The target is L-rhamnose mutarotase from Prevotellaceae.

Target sequence: MENLQEGYPVAHFSGKTKRYCQTLDLRDEPELIVAYKQLHSKEGIWQETLDAIHAAGVLEMEIYLLGTRLFMIVEMPANLDWDAAMQKMGQMPKQKEWEALTAQYQKADPNAGSAEKWQLMERIFHLYK

Starting minibinder sequence: SAATEARRAILINAMIIIMQKGAPMSKKESKRLLKDVKKLGTKKMLKVAKKLIKAGKKGDKDKMFKIGSKLELKQLQLLLALIIKARR

Folding the sequences together gives this model.
């Protein structure tokens, strides 16, 4: 059992990085939520999806869940273009299939594209120097 | 591995719940599922889907679990997604 108060270890990356935060809602059905979590477990995630994330230049990707709401953090090199990275990731082997599969769990129209489902979030605070 | 078997069981149970939610899958829903499985899945997955529909009409959840247990993790992932789609 995870103790959320322990927190999750984070990696350090050399050079300048940047962070994108996105949100997306799952359908409010307990069995779908449990199955969605399985899809992203070490055993459930496709190797092709891990490879696609790395090929895009992404340094770290984490997905958090509260109730039915997902929160995704993406860390990448500061000079990497977001649109170029996402395009590269989506064109890699099996990623259209992965997107079609995961779309069935999400609250949005399953025919909508991935960019229409995950919404970028505004940063309203950071620890100013 | 034990972790893989636990993940498979999670998907099989979710699949049974979804196939039986409210009522067993209708003829229309079943046709949509089988069409998609024929297009996107394997011959083994198609045979399993047909058996699941039949067992589901009888409400035989134990039999549905045994039938679903014949599929590997990735096959269960795809089949469950197509069942969700068919009942949407």
């Amino acid at each position: 059992m995870e103790n959320l108060q322990e927190g999750y270890p984070v990696a350090h990356f050399s050079g300048k990085t940047k962070r994108y935060c996105q949100t997306l809602d799952l359908r409010d059905e307990p069995e779908l939520i449990v199955a969605y979590k399985q899809l992203h477990s070490k055993e459930g995630i496709w190797q092709e999806t891990l490879d696609a994330i790395h090929a895009a230049g992404v340094l770290e990707m984490e997905i958090y869940l509260l109730g039915t709401r997902l929160f995704m953090i993406v860390e990448m090199p500061a000079n990497l273009d977001w649109d170029a990275a996402m395009q590269k990731m989506g064109q890699m082997p099996k990623q259209k299939e992965w997107e079609a599969l995961t779309a069935q769990y999400q609250k949005a129209d399953p025919n909508a594209g991935s960019a229409e489902k995950w919404q970028l979030m505004e940063r309203i605070f950071h620890l100013y120097k | 591995s034990a972790a893989t078997e636990a993940r498979r069981a999670i998907l099989i149970n979710a699949m049974i719940i979804i196939m039986q939610k409210g009522a067993p899958m209708s003829k229309k829903e079943s046709k949509r599922l089988l069409k998609d499985v024929k297009k996107l899945g394997t011959k083994k997955m198609l045979k399993v889907a047909k058996k699941l529909i039949k067992a589901g009409k009888k409400g035989d959840k134990d039999k549905m679990f045994k039938i679903g247990s014949k599929l590997e993790l990735k096959q269960l992932q795809l089949l469950l997604a197509l069942i969700i789609k068919a009942r949407r």

No experiments stand behind the structures or binding outcomes described here; all are predictions.

## Design 1: I84E

With I84E, binding was expected to decrease sharply relative to the starting design. The binder's Ile84, on helix 5, had rested against the target's Leu32, Gln104 and Tyr105. The variant could not be placed reliably on the target, probably because a carboxylate is costly to bury beside leucine and tyrosine. The starting design remained the current lead.

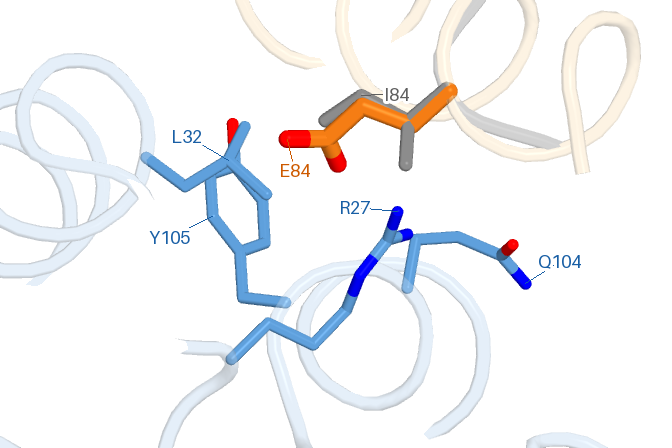
I84E overlaid on the earlier pose near target Arg27, Leu32, Gln104 and Tyr105, with the old side chain gray, the new one orange and target residues blue. Here and below, any dashes link polar atoms that lie close in one sampled model; the description keeps to bonds found in a majority of the models.

## Design 2: K74W/A81H

K74W/A81H was predicted to make the binder far looser than the current lead. On helix 5, Lys74 had lain against target Trp46 and formed a salt bridge with Glu48, while Ala81 met target Leu101 and Gln104. No dependable binding mode emerged. Lost charge at 74 or crowding at 81 could have been responsible, and neither change was kept.

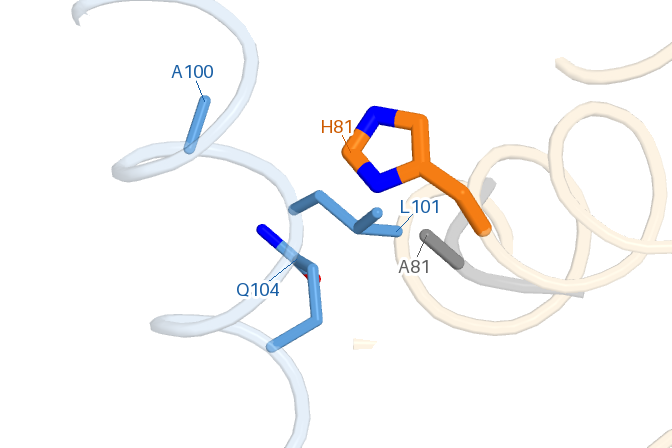
A81H beside target Ala100, Leu101 and Gln104.

## Design 3: L73R/K85N

In simulations of the complex, L73R/K85N was predicted to bind much less favorably than the current lead. Along helix 5, Leu73 had touched target Glu43, and Lys85 target Gln104. Arginine might seem a natural partner for glutamate, but the variant's placement was too uncertain to show what either new residue did. Both were dropped.

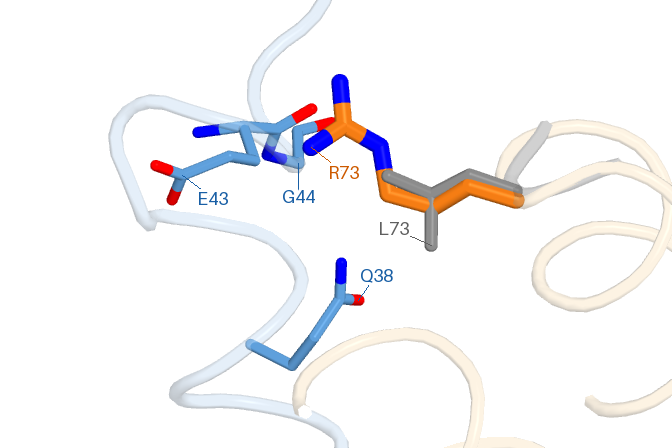
L73R overlaid on the earlier pose near target Gln38, Glu43 and Gly44.

## Design 4: I84K

The predictions suggested that I84K left affinity far lower. Like glutamate before it, lysine gave no trustworthy arrangement of the complex. Since both charges fared badly, the target patch around Leu32 and Tyr105 appeared to need a nonpolar partner, and Ile84 stayed.

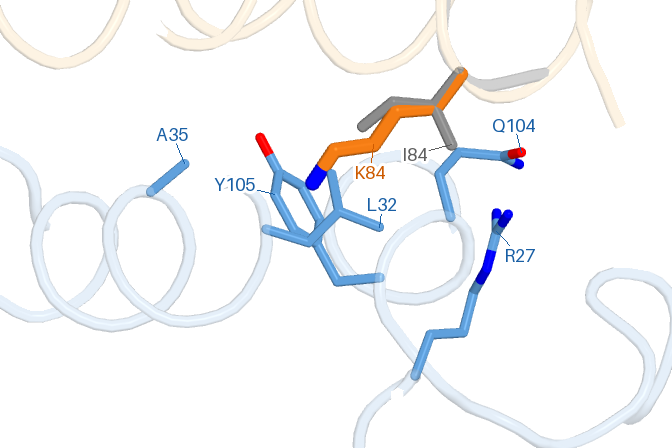
I84K overlaid on the earlier pose near target Leu32, Gln104 and Tyr105.

## Design 5: K74R

Comment on K74R: it seemed to help predicted binding greatly. Arg74 kept the lysine's contact with target Trp46 and its salt bridge to Glu48, while the binder's Gln77 gained a hydrogen bond to target Gln38. The flat guanidinium group may have been better suited to lying against an indole ring while pairing with a carboxylate. This design became the current lead.

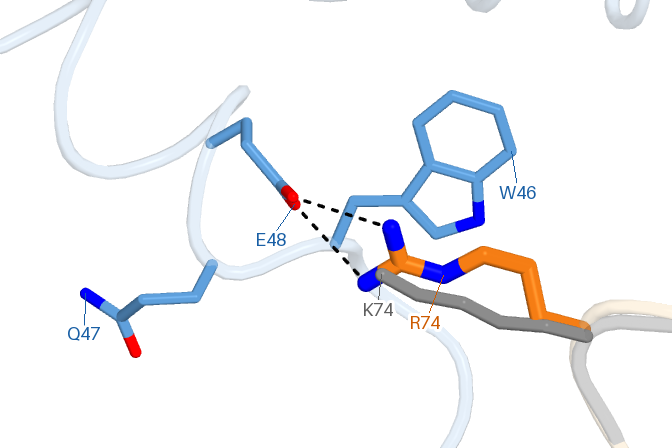
K74R beside target Trp46, Gln47 and Glu48.

## Design 6: R74L/K85Q

Once R74L/K85Q was introduced, binding was expected to fall far below that of the current lead. The complex had no reliable geometry. Leucine could not replace the salt bridge to target Glu48, a plausible cause, although changing Lys85 beside target Gln104 may also have contributed. The pair was set aside.

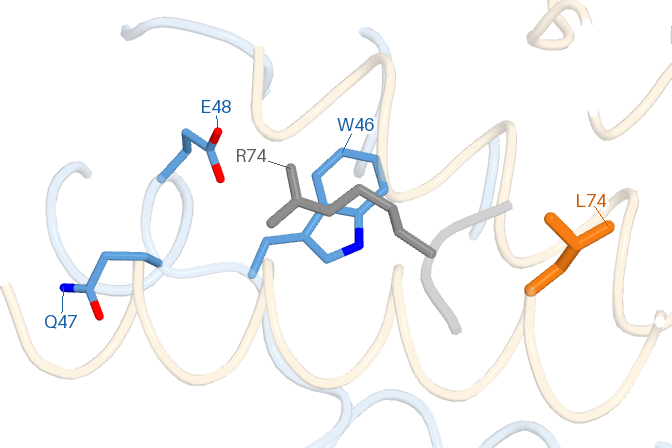
R74L overlaid on the earlier pose near target Trp46, Gln47 and Glu48.

## Design 7: R74W

R74W was predicted to make a much looser binder than the current lead. Trp74 held no lasting contact, giving up both Trp46 and Glu48 on the target. New contacts from the binder's Arg88 to target Pro110 and the Gln104 backbone did not compensate. A flat side chain without positive charge was apparently insufficient, and Arg74 was retained.

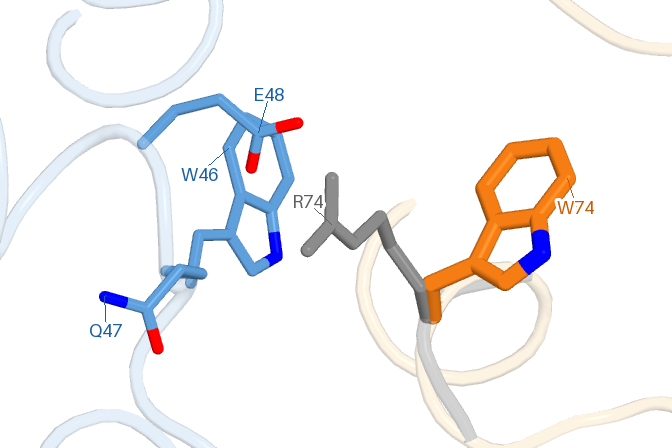
R74W with target Trp46, Gln47 and Glu48.

## Design 8: A14L

In the modelled complex, A14L bound far less favorably than the current lead. Ala14, on helix 1, had only grazed target Glu31 and Ala35, and leucine found no steady partner. The binder's Ala3 lost target Glu43, and Arg7 lost target Gln38 and Ser41, while binder Ala2 and Ile16 picked up target Glu43 and Glu31, respectively. This suggested that helix 1 had shifted to accommodate leucine. The change was dropped.

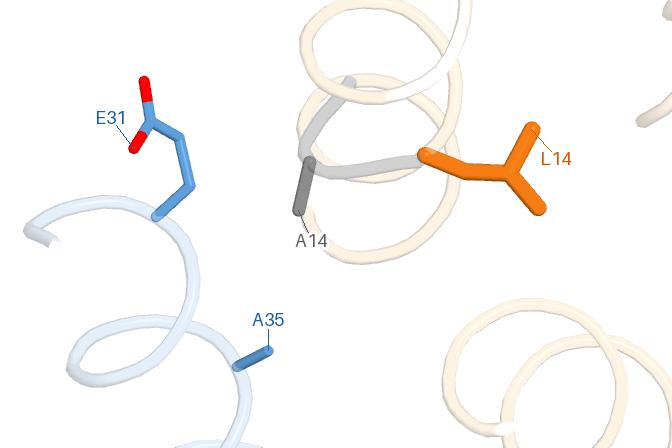
A14L with target Glu31 and Ala35.

## Design 9: A81L

It seemed that A81L left computed affinity much lower. Leu81 still met target Leu101 and Gln104, but the binder lost contacts from Ile18 to target Leu32 and from Ile84 to target Gln104, along with Lys21's salt bridge to target Glu29. The extra bulk may have propped the binder away from the surface. Ala81 stayed.

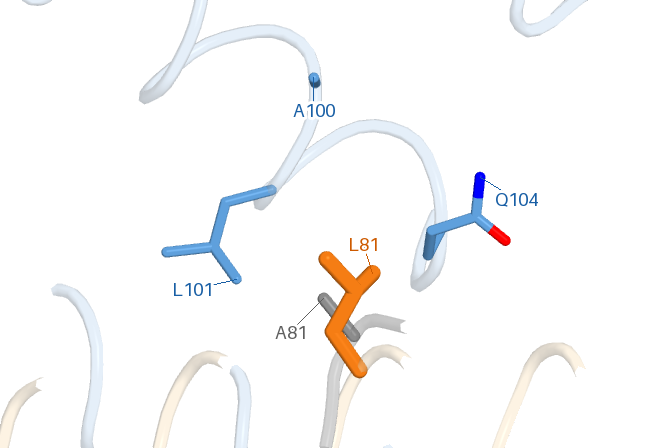
A81L beside target Ala100, Leu101 and Gln104.

## Design 10: R7K

Comment on R7K: it seemed to hurt predicted binding. On helix 1, Lys7 still lay against target Gln38, Ser41 and Glu43, but lacked arginine's salt bridge to Glu43. A direct polar bond there apparently mattered more than positive charge alone. The current lead was unchanged.

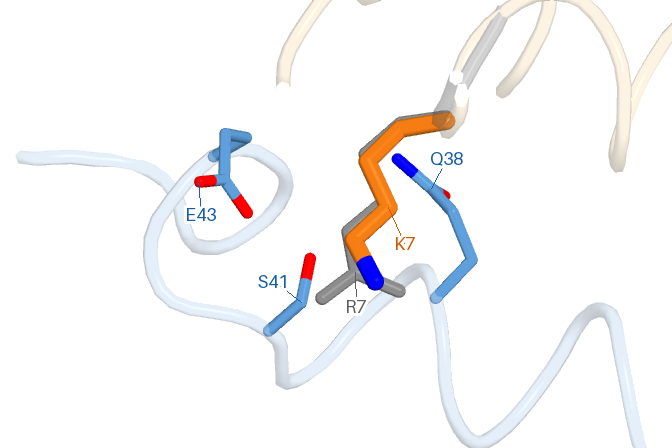
R7K beside target Gln38, Ser41 and Glu43.

## Design 11: A3R/K21H

With A3R/K21H, binding was expected to decrease relative to the current lead. Arg3, early in helix 1, touched target Glu43 as alanine had, without adding a salt bridge. In the following loop, His21 made no persistent contact where lysine had paired with target Glu29 and Glu31. That loss was the likelier cause, though it was not isolated. Neither change was carried forward.

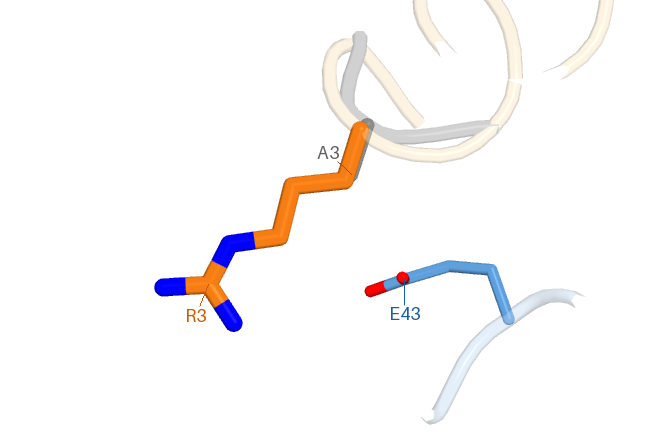
A3R beside target Glu43.

## Design 12: I84L/K85H

I84L/K85H was expected to make the binder much looser than the current lead. Leu84 kept isoleucine's target partners, Leu32, Gln104 and Tyr105. His85 stayed against target Gln104 and added a hydrogen bond to it through its own backbone, and the binder's Ala14 settled against target Glu31. These contacts did not explain the drop, and the pair was discarded.

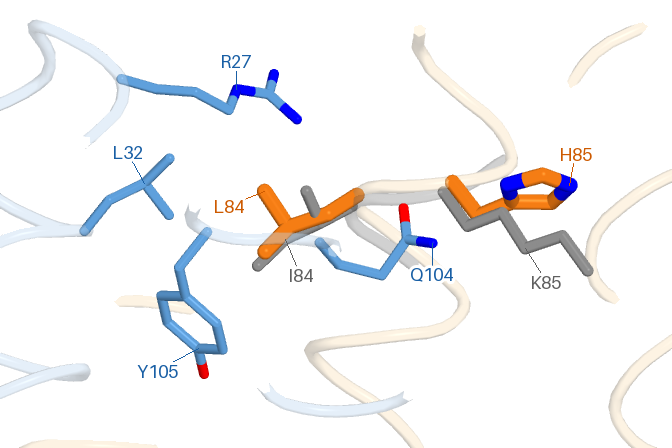
I84L/K85H with target Arg27, Leu32, Gln104 and Tyr105.

## Design 13: R7S/A14I

In simulations, R7S/A14I was predicted to bind more favorably than the current lead. Ser7 stayed against target Gln38 and Glu43, replacing the salt bridge with a hydrogen bond to Glu43, but no longer reached Ser41. Ile14 nestled against target Glu31, Val34 and Ala35. The binder's Ala3 and Ile18 lost their packing with target Glu43 and Leu32, respectively.

Isoleucine branches closer to the backbone than leucine and may have fitted this surface better, but neither change was tested alone. Both were carried forward, alongside Arg74, in the new lead.

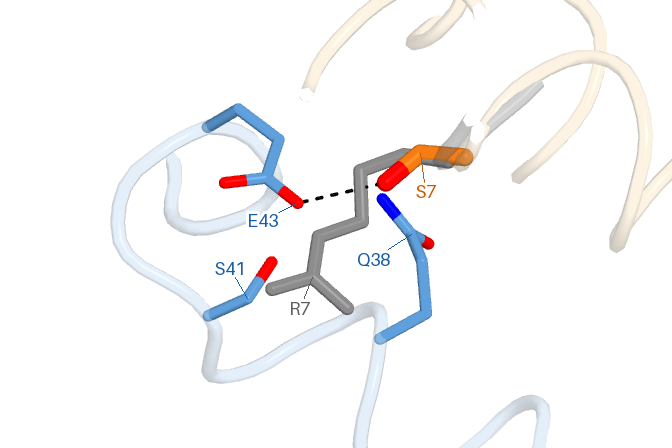
R7S with target Gln38, Ser41 and Glu43.

## Design 14: A3E

A3E appeared to leave predicted affinity about where it was. Like alanine, the binder's Glu3 only brushed target Glu43. The position was probably exposed enough for the like charges to avoid each other. The current lead kept Ala3.

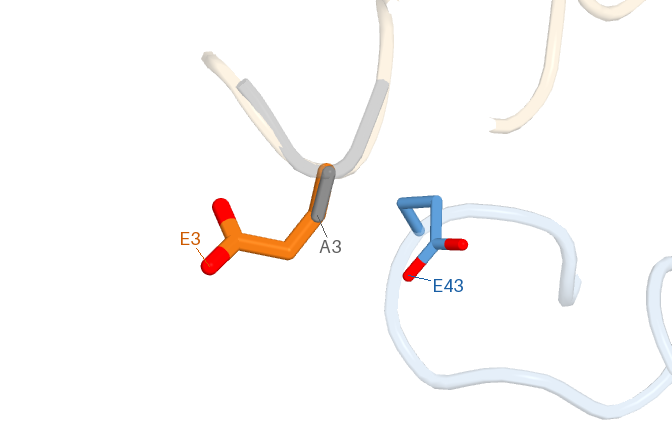
A3E near target Glu43.

## Design 15: L80K

Comment on L80K: it seemed to hurt modelled binding severely. Leu80, on helix 5, had made only glancing contact with target Ala35 and Tyr105, yet the variant had no convincing placement. Lysine may have brought charge into a sheltered spot or disturbed the binder's own packing. Leu80 was retained.

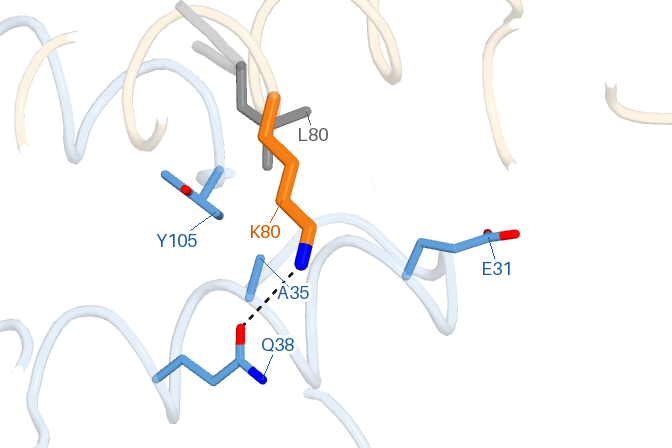
L80K with target Glu31, Ala35, Gln38 and Tyr105.

## Design 16: L73A/A81K

With L73A/A81K, binding was expected to decrease steeply relative to the current lead. The binder's position on the target became uncertain. Alanine shortened the side chain facing target Glu43, while lysine added length and charge beside target Leu101 and Gln104. Crowding would fit the other variants at 81, although the two effects could not be separated. Neither change was kept.

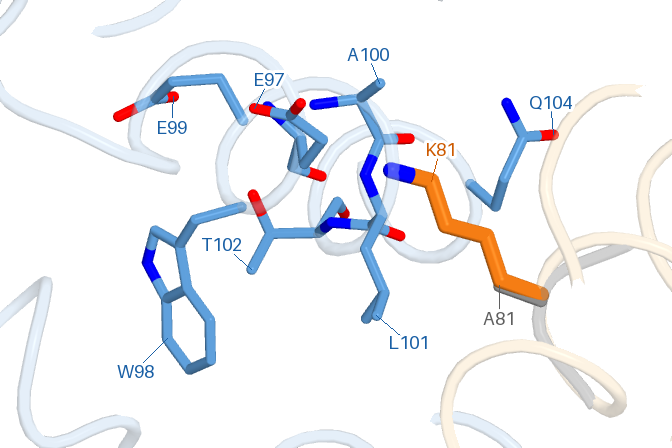
A81K overlaid on the earlier pose near target Glu97, Ala100, Leu101 and Gln104.

## Final design and target preferences

The best overall was design 13, carrying R7S/A14I/K74R. It was predicted to bind far better than the starting design, with a confidently modelled interface.

Final sequence: SAATEASRAILINIMIIIMQKGAPMSKKESKRLLKDVKKLGTKKMLKVAKKLIKAGKKGDKDKMFKIGSKLELRQLQLLLALIIKARR

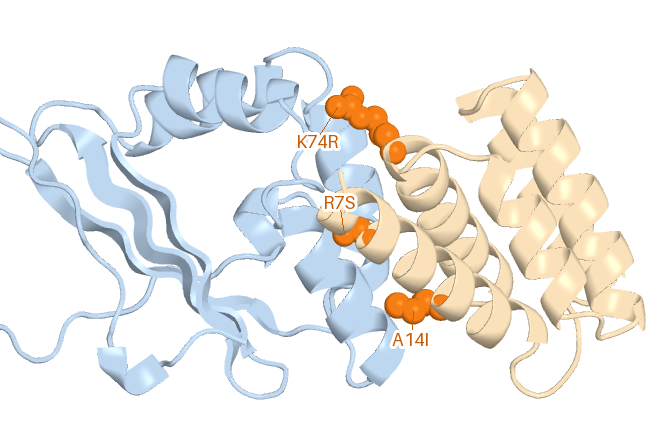
The final complex, with the target pale blue, the binder pale orange and the R7S/A14I/K74R side chains as orange spheres.

On the binder's helix 5, the predictions favor arginine at 74 against target Trp46 and Glu48, a small alanine at 81 against target Leu101 and Gln104, and nonpolar Leu80 and Ile84 near target Tyr105. Gln77, never varied, supplies hydrogen bonds to target Gln38, Trp46 and the Gly44 backbone. Leu73 and Lys85 seem worth keeping, although they were only changed as parts of pairs.

On helix 1 and its loop, the predictions favor a residue at 7 that bonds directly to target Glu43, with Ser7 plus nonpolar Ile14 the best combination tried. They also appear to favor a positive Lys21 near target Glu29. The binder's Leu11 and Ile17 add untested packing contacts, while position 3 tolerates glutamate.

The predictions disfavor charge at 84, lysine at 80, bulk at 81 and loss of positive charge at 74. Even similar side chains, such as lysine and arginine at 7 or 74, should not be assumed interchangeable against this target.